# Designing a minibinder against a GntR family regulator

The target is a GntR family transcriptional regulator from Paracoccaceae. Its binding site mixes oily methionines, leucines and aromatic rings with charged arginines and exposed loop backbone. A binder has to cover the oily parts without stranding the polar groups among them.

Target sequence: MSRLDMSKKDACIADLKTRVLTLALAPGAMLDEVSLSAAYGLSRTPLREVLQRLAGEGFISLEANKGALVSAMDFSAMRQFFQTAPIVYCAISRLAAENATMDQITALKAAQFDFTKSKGTQDAGAMALANHRFHEIIGTMSANSYLIPAVGRLLIDHTRMSQRFYRGVAPQDSARIDQSAHHHDLLIDAISRRSAEEAVEITLDHWALSREDIERYVWPDPLPDDTARQET

Starting binder, 77 residues in two helices joined by a loop: RRRRMSRRGRRRRRRRILRRIEELEEKLEKLQDEYEEEMEKQGGKFVEMSEKLREILDEIYEVMMAINFLMDELAEL

Predicted starting complex, target first:
């Protein structure tokens, strides 16, 4: 395979990942291989290799009768995500504090800088991608060959579900985005100081932030109480 | 240290949670049908994200997350 073909394959992979993560490609949509081949200058064989790699990482699914489909999340997968994600996120944060290299810490700081810059310009897509990269780097810091692909798979779903959050539809989203950025800064500090216990605590607080917001949408009124039982 | 509800209070809260889940499940089914219909309107096979699909998908994700939150609350009772 020539260097030019490897460059085209890498560009195709990166662009398709971005389009899936930012929801530029609709979940469940079929990918048009003819259009992809033309857009990226890849013949059939290298394009099929790209699609197989993306399928192995969970960005797409390959289905015998339908071809390549952008991955979708059904309710069962959503349940499994919420059961699994906090366990994996805490595990990678603990190991990251123990195993991170200085180069990885520098890369983590760069991802946080990109996130903060995107927040300042209110670029929701760029915030989502920077957040994705931030947590992906923590995954690599874990130095655990089982956890790295697991967190990669979880982040595909997490990043897509959070798109509305970064667009700032609700008034409180700005404050929550600020708190999320603050948790990132605390994680960088805990990892840099090799404090695994603090990294785990910050990760749990970070995870809990998204659950608190969900509670407000679920119960638009104040929490139910039993005062109605006292009417008799 | 967390205070426990009475057995009667837990049963009332469980029923309220189950009722809300049912409402959200009905909403989710309708949204999923709308998403599929909208994809078919746009050609069905080679659909890029549109504003309409994005709005439906945003609501699907929010409803799924709300149901998941309620199921976790139910399991803690």
């Amino acid at each position: 395979m020539s260097r030019l073909d490897m460059s085209k394959k890498d560009a195709c992979i990166a662009d398709l990942k971005t389009r899936v993560l930012t929801l530029a490609l609709a979940p469940g949509a079929m990918l048009d291989e003819v259009s992809l081949s033309a857009a990226y200058g890849l013949s059939r064989t290298p394009l099929r290799e790209v699609l197989q790699r993306l399928a192995g990482e969970g960005f797409i699914s390959l289905e015998a009768n339908k071809g390549a489909l952008v991955s979708a999340m059904d309710f069962s997968a959503m349940r499994q995500f919420f059961q699994t994600a906090p366990i994996v996120y805490c595990a990678i944060s603990r190991l990251a504090a123990e195993n991170a290299t200085m180069d990885q810490i520098t890369a983590l700081k760069a991802a946080q800088f990109d996130f903060t810059k995107s927040k300042g310009t209110q670029d929701a897509g760029a915030m989502a991608l920077a957040n994705h990269r931030f947590h992906e780097i923590i995954g690599t810091m874990s130095a655990n060959s089982y956890l790295i692909p697991a967190v990669g798979r979880l982040l595909i779903d997490h990043t897509r579900m959070s798109q509305r959050f970064y667009r700032g539809v609700a008034p409180q989203d700005s404050a929550r985005i600020d708190q999320s950025a603050h948790h990132h800064d605390l994680l960088i500090d805990a990892i840099s100081r090799r404090s695994a216990e603090e990294a785990v605590e910050i990760t749990l607080d970070h995870w809990a932030l998204s659950r608190e917001d969900i509670e407000r949408y679920v119960w638009p009124d104040p929490l139910p109480d039993d005062t109605a039982r006292q009417e008799t | 240290r967390r205070r426990r509800m009475s057995r009667r209070g837990r049963r009332r809260r469980r029923r309220r949670i189950l009722r809300r889940i049912e409402e959200l499940e009905e909403k989710l089914e309708k949204l999923q049908d709308e998403y599929e219909e909208e994809m078919e309107k746009q050609g069905g096979k080679f659909v890029e994200m549109s504003e309409k699909l994005r709005e439906i998908l945003d609501e699907i994700y929010e409803v799924m997350m709300a149901i998941n939150f309620l199921m976790d609350e139910l399991a803690e009772l």

Every structure and effect here comes from comparing computed models of the complex, and none is measured. Each trial changes the binder and is judged against the reference, the best design up to that point.

## The target's C-terminal region

I17, in the binder's first helix, only grazes target W219. Does I17->Q hurt binding? No, predicted binding is essentially unchanged, and the reference stays. Glutamine brushes the same ring, so this contact is probably too marginal for its chemistry to matter.

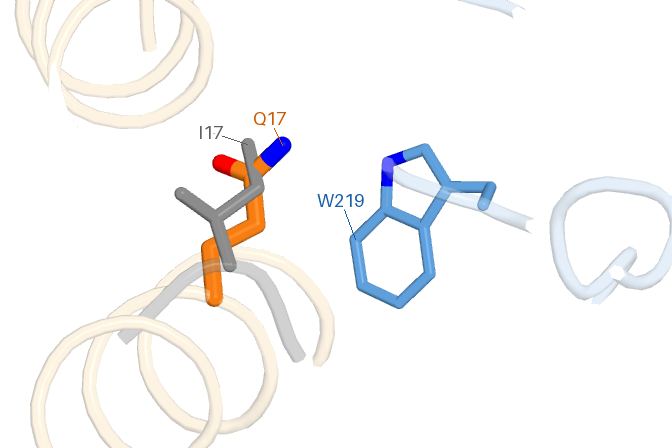
I17->Q beside target W219, with the old side chain in gray, the new one in orange and target residues in blue. Only one of the repeated predictions is pictured each time, with dashes for its possible hydrogen bonds; a bond that most other predictions lack is treated as absent in the text.

L70, in the binder's second helix, rests against target V218 and W219. Would L70->F hurt how the binder sticks? Yes, it is predicted to hurt, and leucine stays. The phenylalanine loses both partners and meets target L223 instead, which suggests that the rigid ring does not fit where leucine sits.

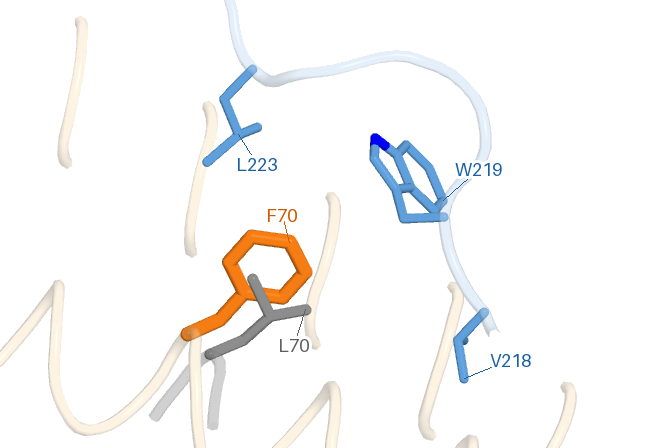
L70->F with target V218, W219 and L223.

## The connecting loop and the flanking helices

Binder M49, in the loop, lies against target L23, A24 and A26 and forms a backbone hydrogen bond with A24. Binder Y61, in the second helix, touches target M161. If M49->V/Y61->K were the only difference from the reference, would binding remain the same? No, it is predicted to fall sharply, and the pair is dropped. The model cannot place this binder reliably, so its contacts are unknown. Valine may lack methionine's reach, or lysine may bring a charge into an oily spot, but the trial cannot separate the two.

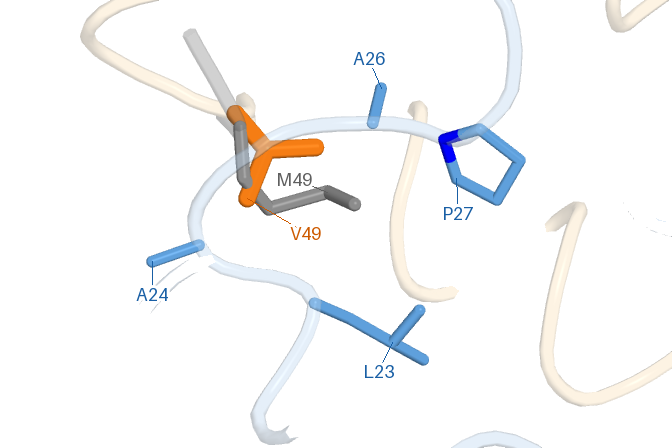
M49->V with target L23, A24, A26 and P27.

Binder E48, in the loop, forms a salt bridge with target R19, and A66, in the second helix, touches target V218. If we make E48->K/A66->Q, do we lose affinity? No, predicted affinity is kept, and the reference stands. The lysine merely skims target A24, while the glutamine still meets V218. Unless the changes offset each other, the salt bridge contributes little.

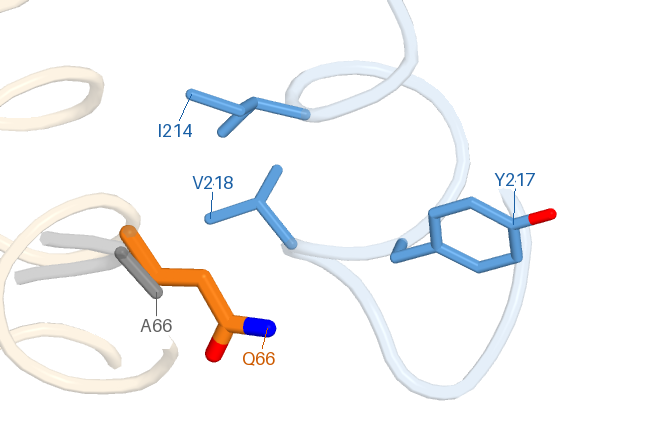
A66->Q with target I214, Y217 and V218.

Binder Y61 leans on target M161, while nearby V63 has no lasting target contact. Does Y61->L/V63->T make the binder stickier? No, it is modelled as about equally sticky, and neither change is kept. Leucine touches target M73 as well as M161, and threonine finds no steady partner. Position 61 apparently needs a nonpolar side chain more than it needs a ring.

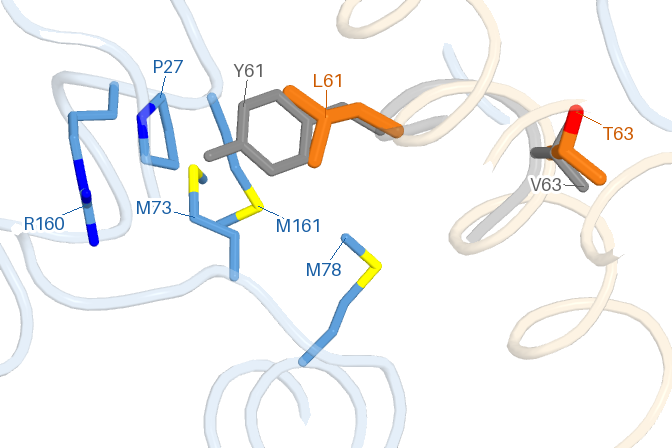
Y61->L/V63->T with target P27, M73, M78, R160 and M161.

G9, early in the binder's first helix, makes no steady contact with the target. Does G9->A hurt binding? No, computed binding hardly moves, and glycine stays. Alanine generally suits a helix better, but it makes no steady contact either, which may explain the lack of effect.

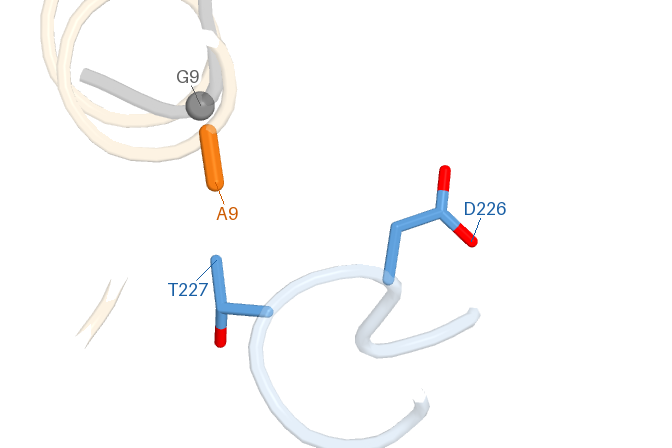
G9->A with target D226 and T227.

## The face of the second helix

Binder M64 nestles against target D74, F75 and M78. Would M64->Y hurt how the binder sticks? Yes, it is predicted to hurt, and the change is dropped. Tyrosine keeps F75 and M78 and hydrogen-bonds to the target backbone at F75, S76, M78 and R79, but binder I67 loses F75. The ring probably disturbs the local fit by more than its hydrogen bonds repay.

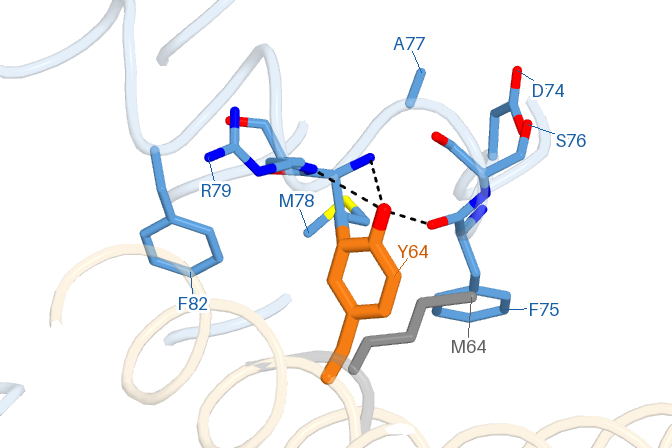
M64->Y with target D74, F75, S76, A77, M78, R79 and F82.

Binder L57 covers target L23 and P27, and binder E62 lies along target R164 and forms a salt bridge with it. If L57->Y/E62->M were the only difference, would binding remain the same? No, it is predicted to increase, and this design becomes the reference. Tyrosine keeps leucine's partners, while methionine gives up the salt bridge but touches both R164 and target Y217. Binder E59 also gains a hydrogen bond to Y217, and binder M49 and Y61 reach target P27 and M78, respectively. Broader nonpolar contact is a plausible cause, though neither change can be credited alone.

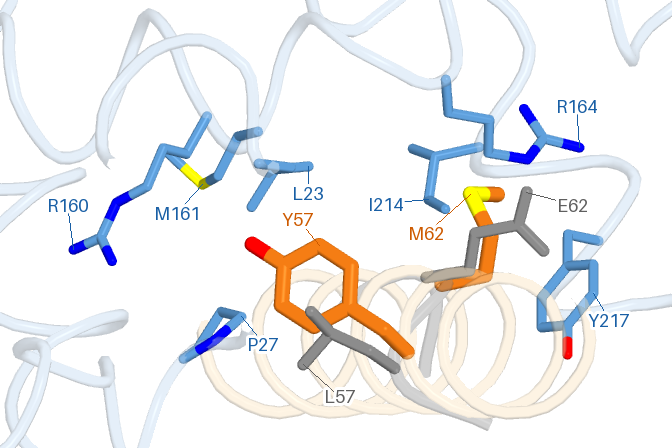
L57->Y/E62->M with target L23, P27, R160, M161, R164, I214 and Y217.

Binder E48 pairs with target R19, and M71, late in the second helix, lies against target F75 and R79. If we make E48->I/M71->D, do we lose affinity? Yes, predicted affinity falls, and both changes are discarded. Isoleucine only brushes target R19 and A24. Aspartate forms a salt bridge with R79 but leaves F75, while binder N68 loses its side-chain hydrogen bond to R79 and binder D72 its salt bridge there. Since position 48 tolerated lysine earlier, the aspartate is the likelier cause, perhaps because it competes for an arginine that already has partners.

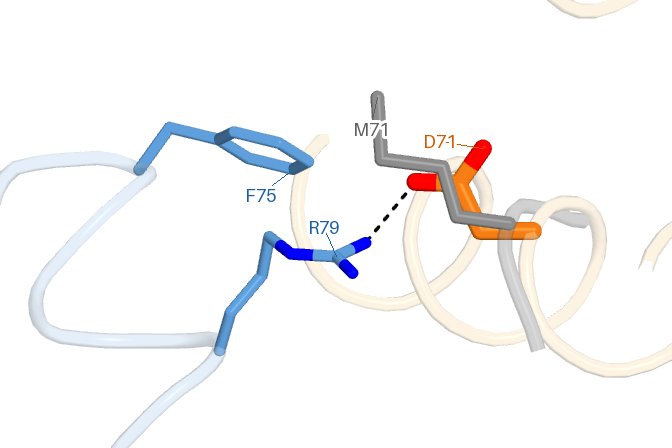
M71->D with target F75 and R79.

## Around the target's P27 loop

In the binder's loop, K45 touches target M30, while F46 bonds to the M30 backbone and sits against target L31, S35 and L36. Does K45->Y/F46->Q make the binder stickier? No, predicted stickiness is about the same, and the reference stands. Tyrosine spreads over target M30, L31 and D32. Glutamine touches target L25, L31 and D32, keeps the M30 bond and adds a hydrogen bond to the D32 backbone. This stretch may rely more on backbone pairing than on particular side chains.

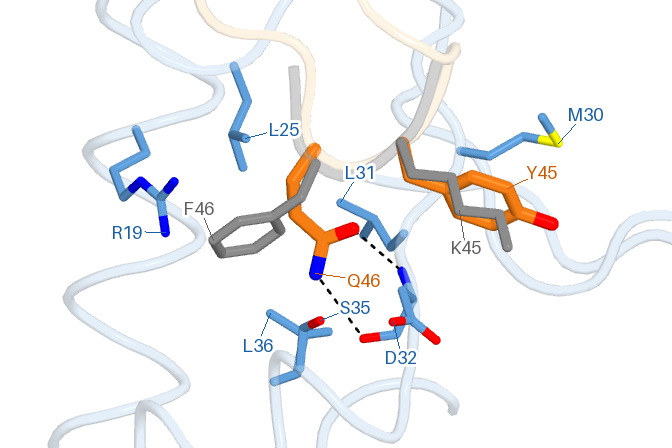
K45->Y/F46->Q with target R19, L25, M30, L31, D32, S35 and L36.

M39, near the end of the binder's first helix, touches target G28 and A29. Does M39->L hurt binding? No, modelled binding is essentially unchanged, and methionine stays. Leucine keeps only A29, but either oily side chain seems adequate for so shallow a contact.

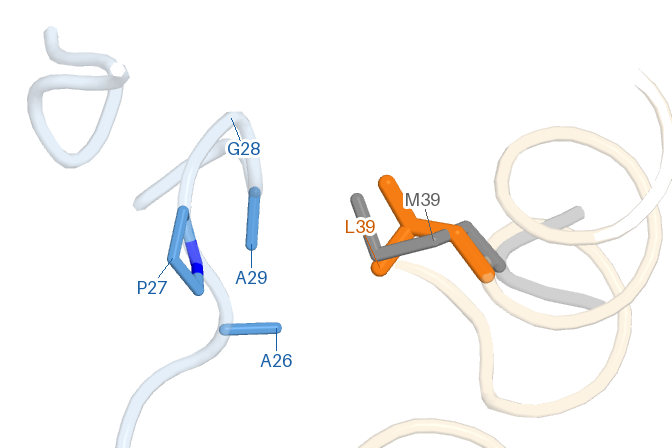
M39->L with target A26, P27, G28 and A29.

Binder K45 rests on target M30. Would K45->Y by itself hurt how the binder sticks? No, the model suggests no real effect, and lysine stays. The ring touches target M30 and D32, while binder M49 loses target P27. The gain and loss may cancel, or this position may simply matter little.

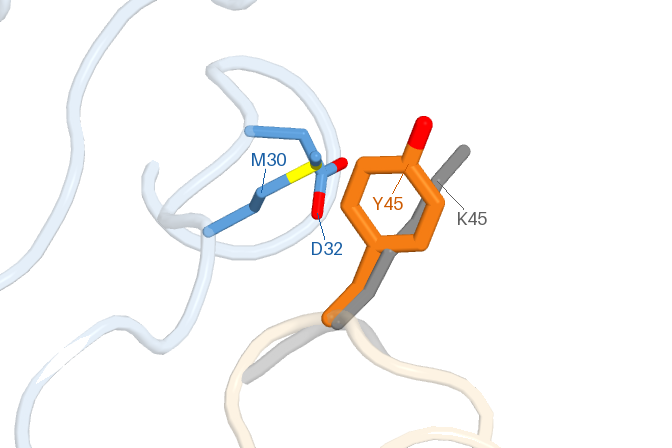
K45->Y with target M30 and D32.

## The center of the site and its margins

Binder V47, in the loop, pairs its backbone with target A26, and binder M64 sits against target F75 and M78. If V47->M/M64->W were the only difference, would binding remain the same? No, it is expected to decrease, and the pair is dropped. Methionine 47 loses the backbone bond and only grazes target A24 and L25. Tryptophan touches target M73, D74, F75 and M78, but binder Y35 and F46 lose their hydrogen bonds to the backbone of target P27 and M30. Either change could have loosened the loop, though a poor fit for the ring would agree with the tyrosine trial at 64.

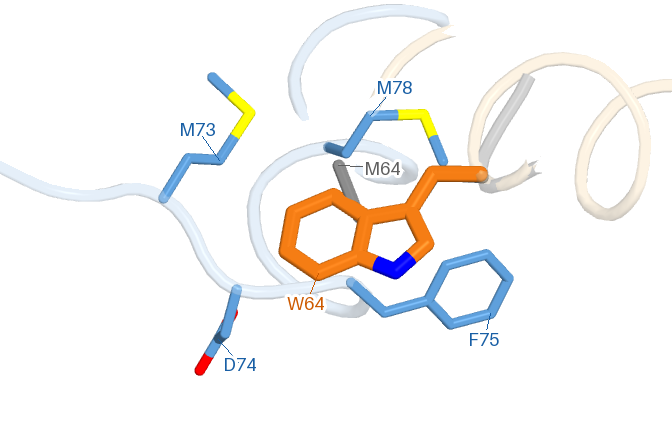
M64->W with target M73, D74, F75 and M78.

Binder V63 now just brushes target Y217. If we make V63->T, do we lose affinity? No, computed affinity is kept, and the reference stands. Threonine hydrogen-bonds to Y217, a bond that may do no more than replace those both groups would make with water.

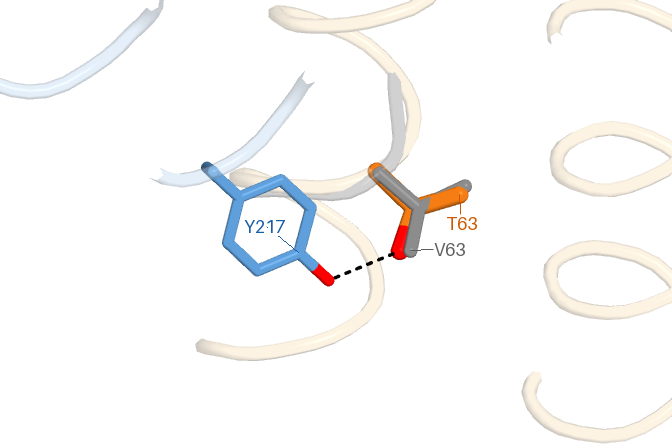
V63->T with target Y217.

In the reference, binder Y61 contacts target M78 and M161. Does Y61->I make the binder stickier? Yes, it is predicted to be stickier, and this design becomes the reference. Isoleucine keeps both methionines. Binder M64 and N68 add contact with target D74 and R79, respectively, and binder R20 hydrogen-bonds to the backbone of target Y217. The compact side chain may let the helix settle more closely. Leucine brought no gain here, so shape may matter, although it was tried alongside V63->T on an earlier reference.

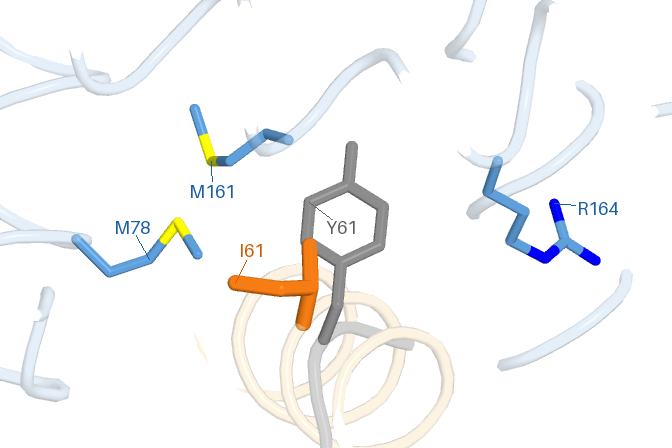
Y61->I with target M78, M161 and R164.

In the binder's first helix, R13 skims target W219 and M39 touches target A29. Does R13->M/M39->L hurt binding? No, predicted binding is about the same, and neither change is kept. Methionine 13 has no steady partner, and leucine still meets A29. Both positions appear peripheral.

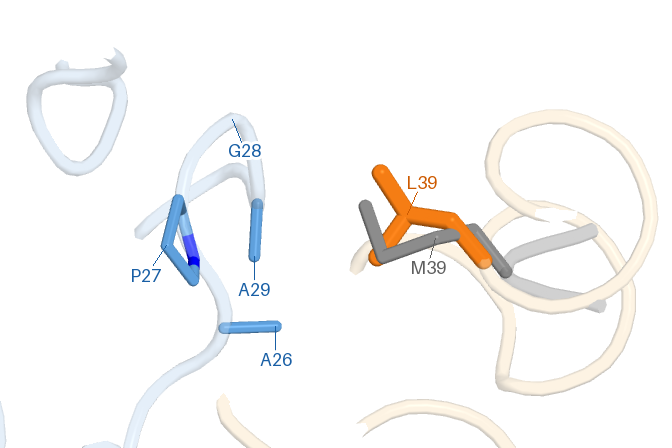
M39->L with target A26, P27, G28 and A29.

Would M39->L alone, at that same contact with target A29, hurt how the current reference sticks? No, there is likely no real effect in the model, and methionine stays. Leucine holds A29, while binder F46 shifts partners and binder V47 loses its backbone bond to target A26. That bond disappears in every trial with this leucine, so it seems dispensable on its own.

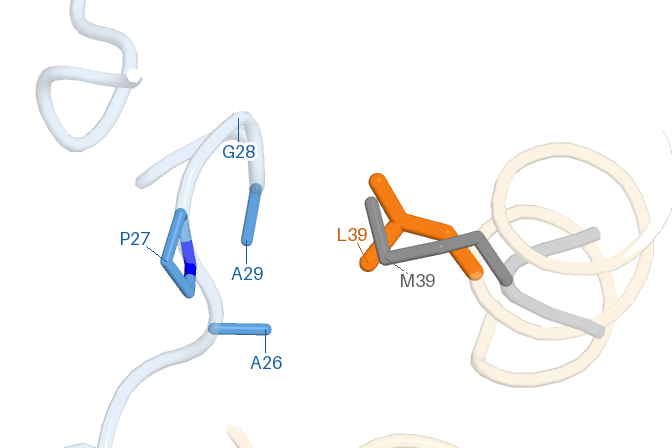
M39->L with target A26, P27, G28 and A29.

Binder M64 lies against target D74, F75 and M78. If M64->I were the only difference, would binding remain the same? No, it is predicted to decrease, and methionine stays. Isoleucine touches target F75, M78 and F82, but binder I61 and M65 lose M78, and binder I67 loses F75. As with the rings, a stiffer side chain seems to fit less well than flexible, unbranched methionine.

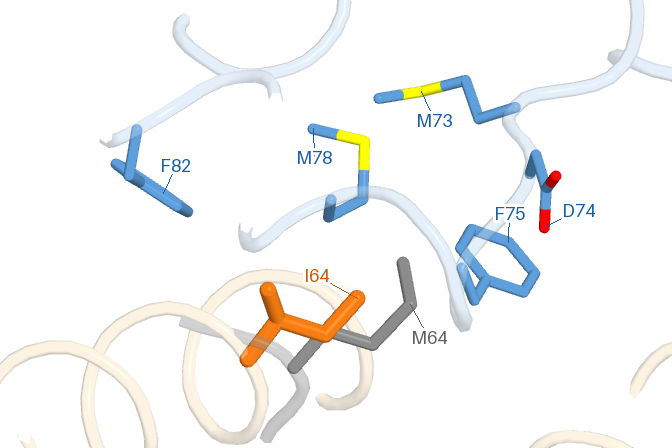
M64->I with target M73, D74, F75, M78 and F82.

## What the target wants

The best design carries L57->Y/Y61->I/E62->M. It is predicted to bind far better than the starting binder, and its interface is modelled with confidence.

Final sequence: RRRRMSRRGRRRRRRRILRRIEELEEKLEKLQDEYEEEMEKQGGKFVEMSEKLREIYDEIIMVMMAINFLMDELAEL

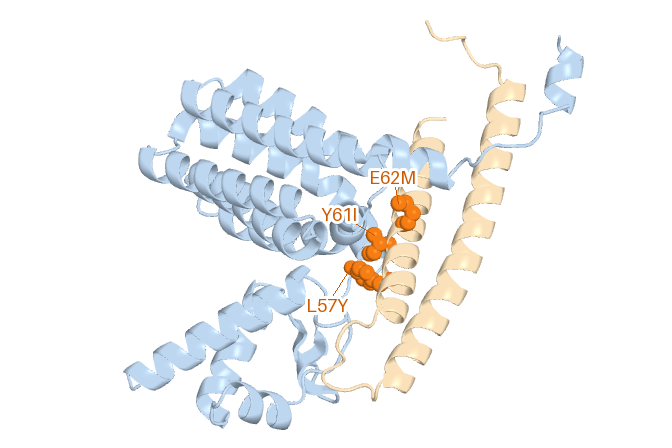
The final complex, with the target in pale blue, the binder in pale orange and side chains that differ from the start as orange spheres.

The predictions favor an interface carried by the binder's second helix, with a well-fitted nonpolar face. That means isoleucine at 61 against target M78 and M161, methionine at 64 against target F75 and M78, and leucine at 70 against target V218 and W219. Tyrosine at 57, over target L23 and P27, and methionine at 62, along target R164 and Y217, are favored as a pair. Binder M65 and F69 extend this face in the model but were never varied.

Around that face, the predictions favor keeping binder M49 against target L23, A26 and P27, and binder M71 against target F75, though both were changed only in pairs. The binder's N68 and D72, also never varied, supply polar partners for target R79. Binder positions 9, 13, 17, 39, 45 and 63 look tolerant of the substitutions tried.

The predictions disfavor rings or isoleucine at 64 and phenylalanine at 70 and, less certainly, lysine at 61 or aspartate at 71. A new hydrogen bond or salt bridge is not in itself a predicted gain here, especially when it displaces contacts that neighboring residues already make.